Designing a nanobody against a Bacillota ATPase

How can one protein surface suit oily side chains, strand backbone and charged groups all at once? That is the problem posed by this site on an ATPase from Bacillota, whose sequence here may be just one domain. Oily groups favor burial, while polar groups need a partner to make up for the water they give up.

Target: MNNRNETRYFQVALTTLDENVLARELRPLKEIRDSYPKYLLTMDTFNKDANYDGIQKKNILDWLLEKD

Starting nanobody: QVQLQESGGGLVQAGGSLRLSCAASGSLGSFNIMGWYRQAPGKEREFVAGILNVGNAMYADSVKGRFTISRDNAKNTVYLQMNSLKPEDTAVYYCAVFDFEPVGDSGVYRLAYDYWGQGTQVTVSS

Predicted complex (target, then binder):
Amino acid sequence: MNNRNETRYFQVALTTLDENVLARELRPLKEIRDSYPKYLLTMDTFNKDANYDGIQKKNILDWLLEKD
Amino acid sequence: QVQLQESGGGLVQAGGSLRLSCAASGSLGSFNIMGWYRQAPGKEREFVAGILNVGNAMYADSVKGRFTISRDNAKNTVYLQMNSLKPEDTAVYYCAVFDFEPVGDSGVYRLAYDYWGQGTQVTVSS
């Protein structure tokens, strides 16, 4: 029937420069208790490949480029 | 389920322009990305341009400055204005929509579906 994607979770953030903003954006992803991949999608390029305890930061353009 | 209908491809001389359209039927979520990929003969499919439903546009380096992506959210339609076309732009152009679904009330999304069009041929002659 469908072309359903494998489960992957995304939080979208404008910027991750402020430590308190970053912590707030990461919290809902950390509260998901399964082992499916978790991404923080951003528009900025600051620390663009950072990993926060298994949550992978990803620039949206880079994500689109990798969809091939 | 969403269906994509592409239009606007064709044959054009180098230096010319074309405008591609892709209408999405059905409902898209509150967060989605519409865009265009292309595939030339003998090459892998590559990203061309994408646009968030909130309006931010992104481009592959090879088309930046020549192509403009836009969308009309009321019509769920994405457009690609292609100017200063080169023979290297010859390809089948595919509309793509990446539709995300909210996970509860958390503000988190999951990627539910990738939708792809059938493709429209763009041929740029020298």

Every structure and outcome here is a computational prediction, with nothing measured. Numbering runs sequentially along each chain, and residues belong to the nanobody unless marked as the target's. Each design is built from and compared with the working design, the best so far, and its replacements carry forward only if it does better.

Q: Is predicted binding preserved, improved, or reduced following I33->A + S106->N + D114->E?

A: Greatly reduced. I33 in CDR1 starts against target W63 and L64. In CDR3, S106 grazes target P28, while D114 hydrogen-bonds to target N5 and pairs with target K67. Alanine may leave an oily gap, but the variant has no reliable pose to confirm that.

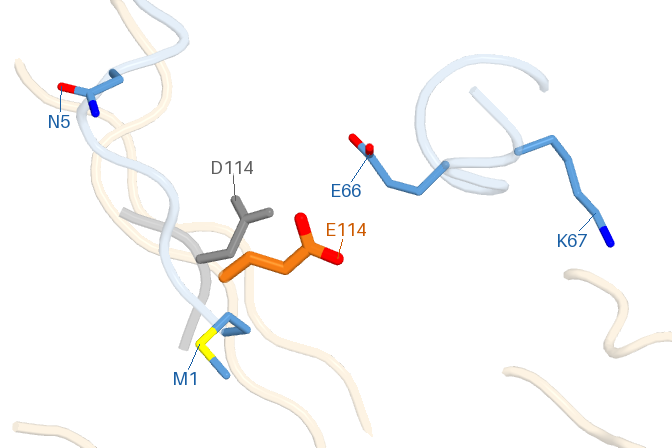
D114->E near target N5 and K67, with the old side chain gray, the new one orange and target residues blue. The close-ups each come from a single predicted structure, whose polar contacts are dashed; the text counts only contacts that most of the models share.

Q: If the F98->L + V108->Y + L111->H variant were made, would it lose grip on the target?

A: Yes, its grip is predicted to loosen. Within CDR3, Y108 gains target Q11, I32 and a hydrogen bond to the target L29 backbone. But L98 loses target L64, and H111 only brushes target F10 and leaves W63, where leucine nestled. Polar histidine may suit that aromatic patch poorly.

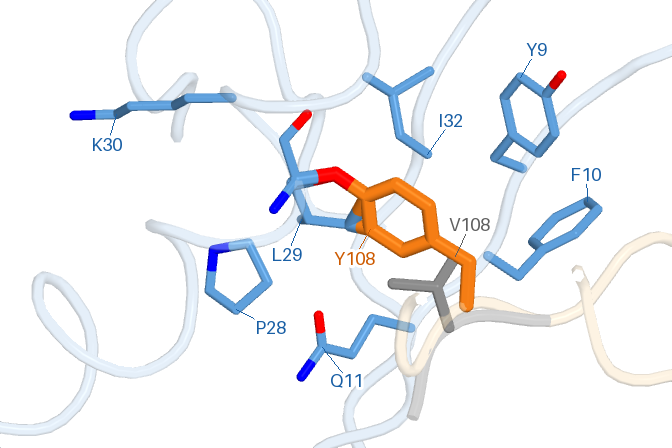
V108->Y among target Y9, Q11, P28, L29 and I32.

Q: What's the likely effect of F98->D + G107->S + L111->F?

A: Likely a gain in binding, making this the working design. D98 gives up packing on target W63 and L64 for a salt bridge to target K67, which D114 releases. S107 adds a hydrogen bond to target Q11. F111 lies against target F10 and W63 and bonds backbone to backbone with target R8. Any of these could contribute.

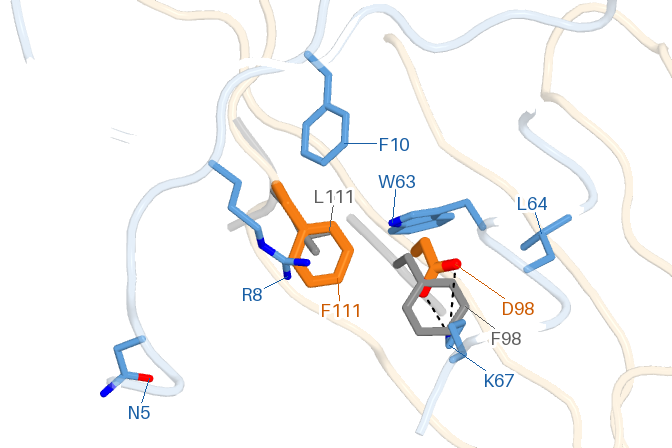
L111->F + F98->D beside target R8, F10, W63 and K67.

Q: Please excuse the basic question, but what does N56->S + S107->G do to predicted affinity?

A: Reduces it. Position 56 in CDR2 touches target M43 either way. Glycine has no hydroxyl for target Q11, so that lost hydrogen bond is a plausible cause.

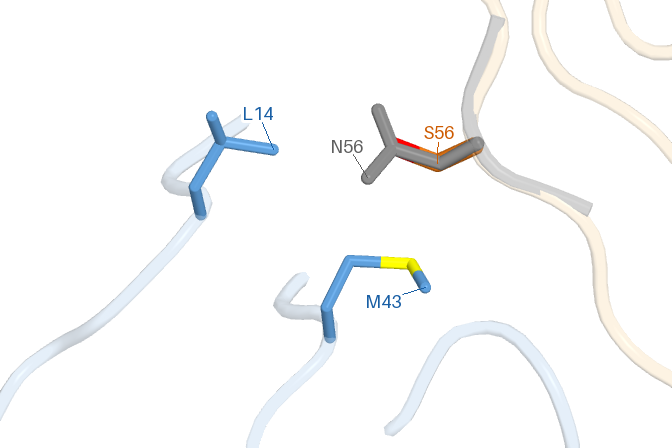
N56->S near target L14 and M43.

Q: Is modelled binding preserved, improved, or reduced following N56->S + M58->Q + D98->E?

A: Sharply reduced. S56 still touches target M43, and E98 keeps the salt bridge while reaching target W63, though F111 slips off that ring. In CDR2, Q58 sets a polar amide against target I60, L61 and L64, probably a poor substitute for oily methionine.

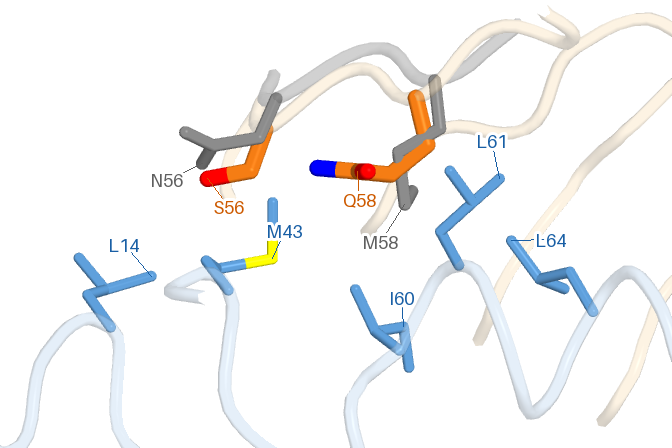
M58->Q + N56->S facing target M43, I60, L61 and L64.

Q: Would an I33->P + F100->Y + S107->D variant lose grip?

A: Yes, it is predicted to loosen greatly. Beforehand, I33 touches target L64, F100 in CDR3 touches target F10, and S107 bonds to target Q11. Proline could distort CDR1, but without a dependable pose the cause stays open.

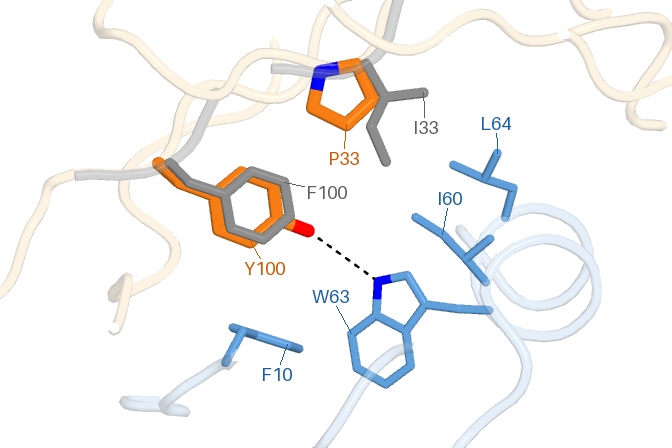
F100->Y + I33->P near target F10, W63 and L64.

Q: What's the likely effect of L52->M + F111->Y?

A: Likely no real change, so neither is kept. M52 in CDR2 adds target M43 to its contact with target I60. Y111 retains the aromatic packing and reaches target R4, but loses the backbone bond to target R8. Gains and losses may cancel.

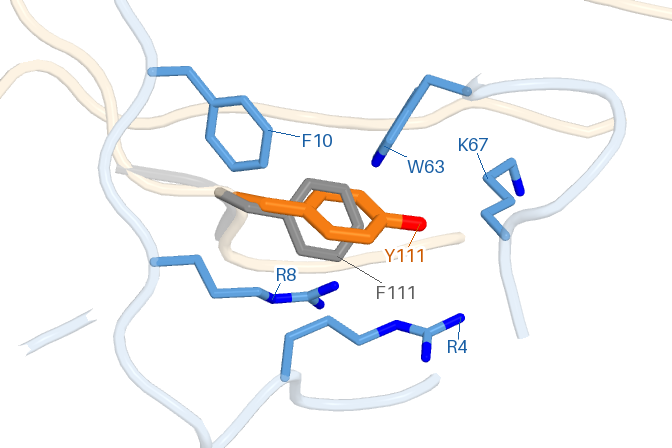
F111->Y among target R4, R8, F10 and W63.

Q: What does D98->F + V103->Y + D114->Q do to predicted affinity?

A: Leaves it about the same. F98 trades the salt bridge for packing on target W63 and L64, while F111 withdraws from target F10 and W63. Y103 in CDR3 extends from target Y9 to I32, and position 114 still only grazes target K67. Position 98 seems able to use either charge or an aromatic ring.

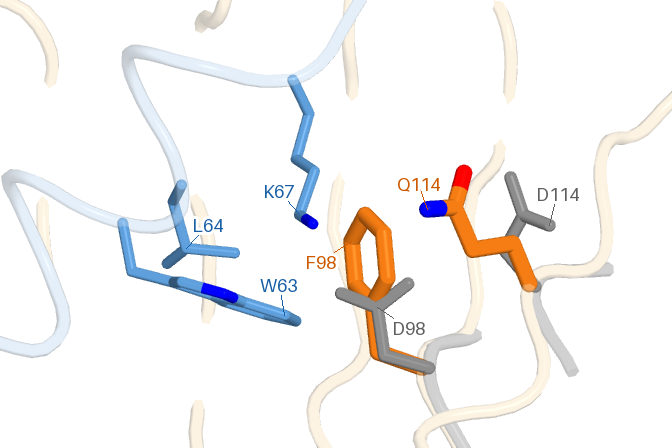
D98->F + D114->Q near target W63, L64 and K67.

Q: Is computed binding preserved, improved, or reduced following N56->S + M58->L + S107->G?

A: Reduced. L58 keeps methionine's oily partners, while S56 scarcely reaches target M43. G107 again forfeits the hydrogen bond to target Q11, strengthening the suspicion that it matters.

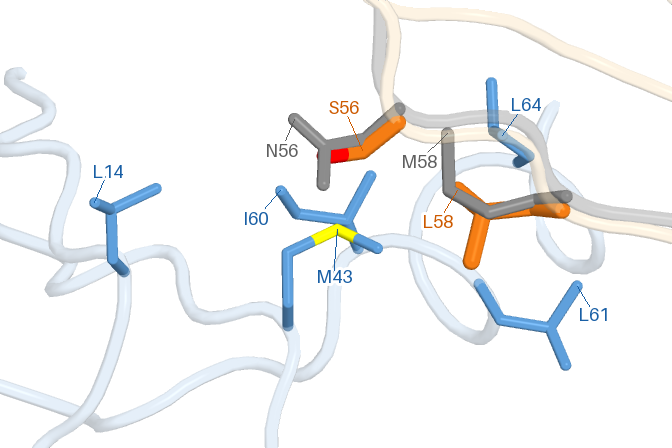
M58->L + N56->S beside target M43, I60, L61 and L64.

Q: If the E101->R + S106->T variant were made, would it lose grip?

A: No, its grip is predicted to tighten, and it becomes the working design. Neither CDR3 position touches the target consistently, before or after, so contacts do not explain the gain.

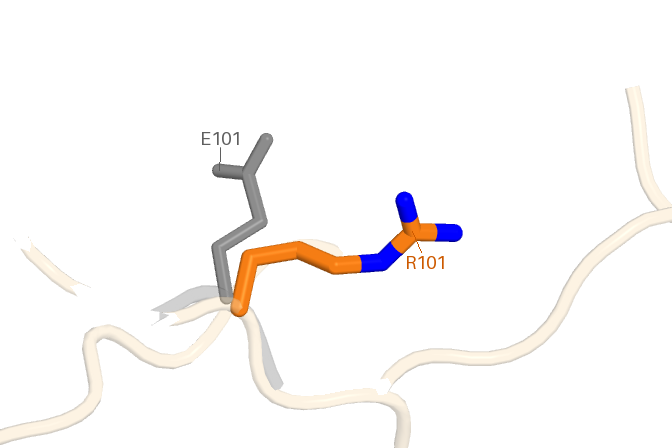
E101->R, with no target residue close enough to draw.

Q: What's the likely effect of G29->S + N56->S + A57->T?

A: Likely a loss in binding. Position 29 in CDR1 stays clear of the target, while in CDR2, S56 holds target M43 and T57 brushes it. Y109 in CDR3 loses target V12, but these small shifts offer no clear explanation.

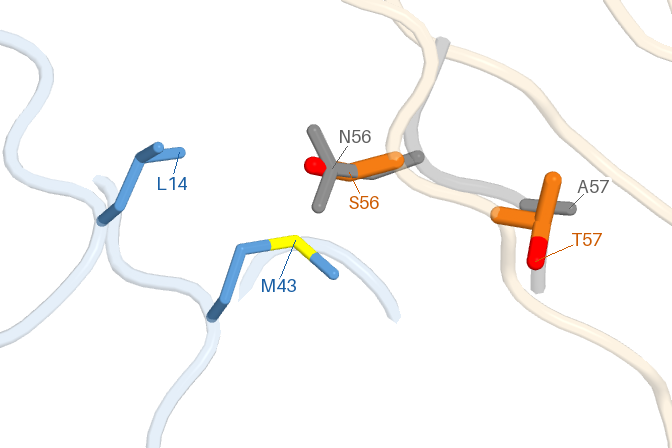
N56->S + A57->T near target L14 and M43.

Q: What does Y59->A + S107->T + Y109->R do to expected affinity?

A: Leaves it essentially alone. Position 59 in CDR2 only skims target L61 either way. T107 keeps a hydroxyl bonded to target Q11. R109 loses target V12 but retains the backbone bond to target F10, which needs no particular side chain.

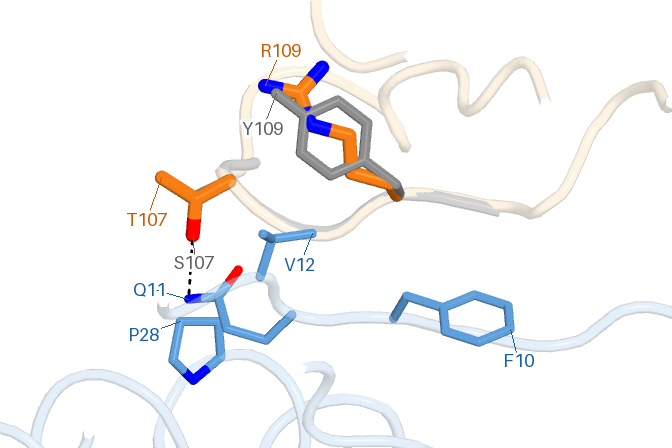
Y109->R + S107->T along target F10, Q11 and V12.

Q: Is predicted binding preserved, improved, or reduced following I33->V + L52->M + Y109->E?

A: Greatly reduced. The original residues touch target L64, I60 and V12, respectively, and the variant cannot be placed with confidence. Since M52 was tolerated earlier, suspicion leans toward the shorter V33 or the charge of E109 beside oily target V12.

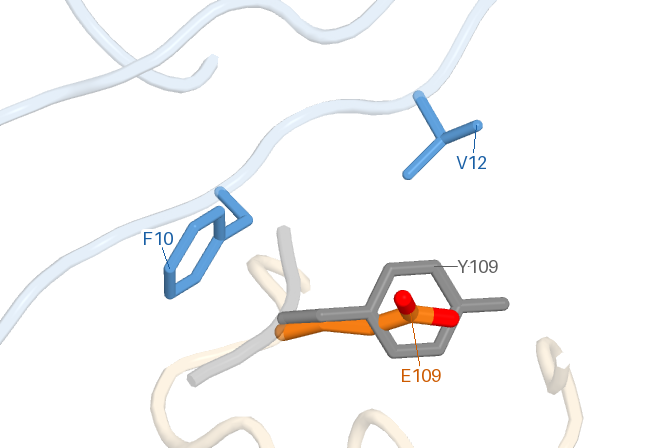
Y109->E beside target F10 and V12.

Q: Would an F31->Y + I33->L variant lose grip?

A: Yes, the predicted loosening is large. In CDR1, Y31 keeps target V12 but loses L41, and L33 touches target I60 as well as L64. Y109 also leaves target V12. Similar losses were tolerated before, so the added hydroxyl or altered branching may matter more than the contacts reveal.

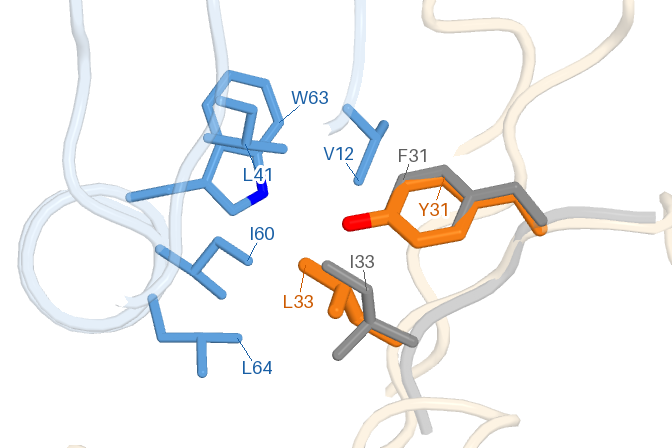
I33->L + F31->Y near target V12, L41, I60 and L64.

Q: What's the likely effect of F31->L + Y59->L + F111->I?

A: Likely a large loss in binding. L31 no longer reaches target L41, and L59 remains peripheral. I111 still meets target F10 and W63 but loses the backbone bond to target R8, while L52 leaves target I60. Smaller side chains may fill the spaces at 31 and 111 less well than rings.

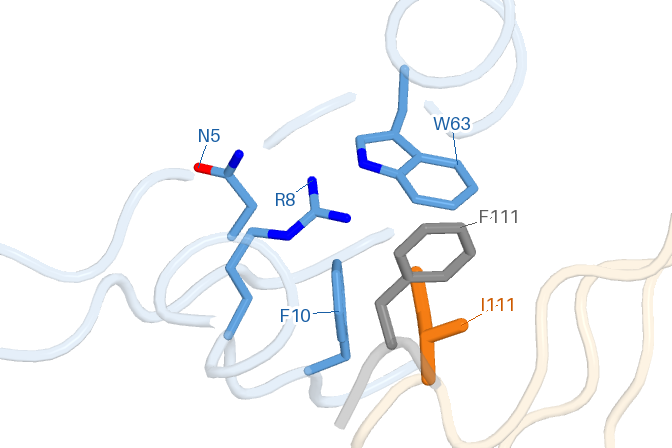
F111->I among target R8, F10 and W63.

Q: What does M58->E + D98->R + G104->Y do to modelled affinity?

A: Reduces it severely, and no trustworthy pose emerges. In the earlier arrangement, E58 would bring charge into the oily patch around target I60, and R98 would face like-charged target K67. Both look unfavorable, though replacing G104, a CDR3 residue without steady contacts, could also disturb the loop.

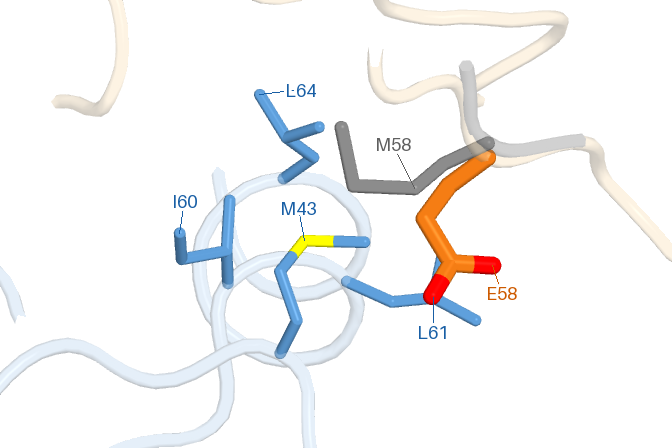
M58->E laid onto the earlier design's pose, near target M43, I60, L61 and L64.

Q: Is predicted binding preserved, improved, or reduced following N32->S + N56->S + Y113->D?

A: Improved, and these replacements are kept. S56 touches target M43 as asparagine did, while positions 32 in CDR1 and 113 in CDR3 make no lasting contact before or after. Contacts leave the gain unexplained, but S56 was evidently not enough by itself to doom the earlier designs.

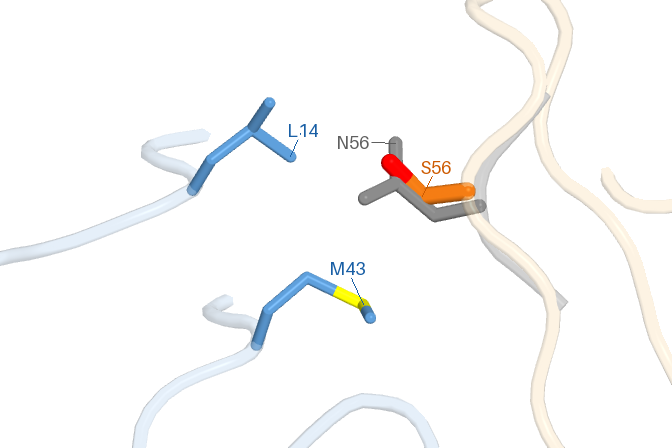
N56->S beside target L14 and M43.

This design is the best overall, carrying N32->S + N56->S + F98->D + E101->R + S106->T + G107->S + L111->F + Y113->D. It is predicted to bind far better than the start, with moderate confidence in its interface.

Final nanobody: QVQLQESGGGLVQAGGSLRLSCAASGSLGSFSIMGWYRQAPGKEREFVAGILNVGSAMYADSVKGRFTISRDNAKNTVYLQMNSLKPEDTAVYYCAVDDFRPVGDTSVYRFADDYWGQGTQVTVSS

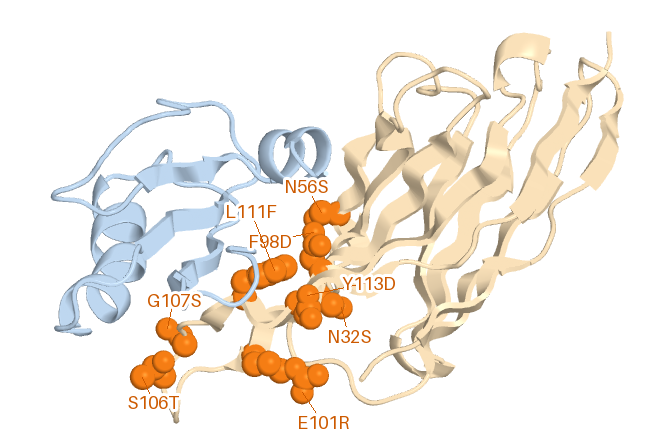
The final complex, with the target pale blue, the nanobody pale orange and side chains that differ from the start as orange spheres.

So what does this target want? The predictions favor oily side chains over the target's I60 to L65 helix, supplied by I33, F47, L52 and M58, with F31 on target V12. They favor aromatic rings at 100 and 111 against target F10 and W63, backbone pairing from 109 and 111 to the target strand, and serine or threonine at 107 for target Q11. Aspartates at 98 and 114 suit target K67, although a design with phenylalanine at 98 and glutamine at 114 fares about as well.

The predictions disfavor polar or charged residues at 58, a positive charge at 98, glycine at 107, and replacing F31 or I33, even conservatively. Because every design changes several residues together, each preference remains an inference.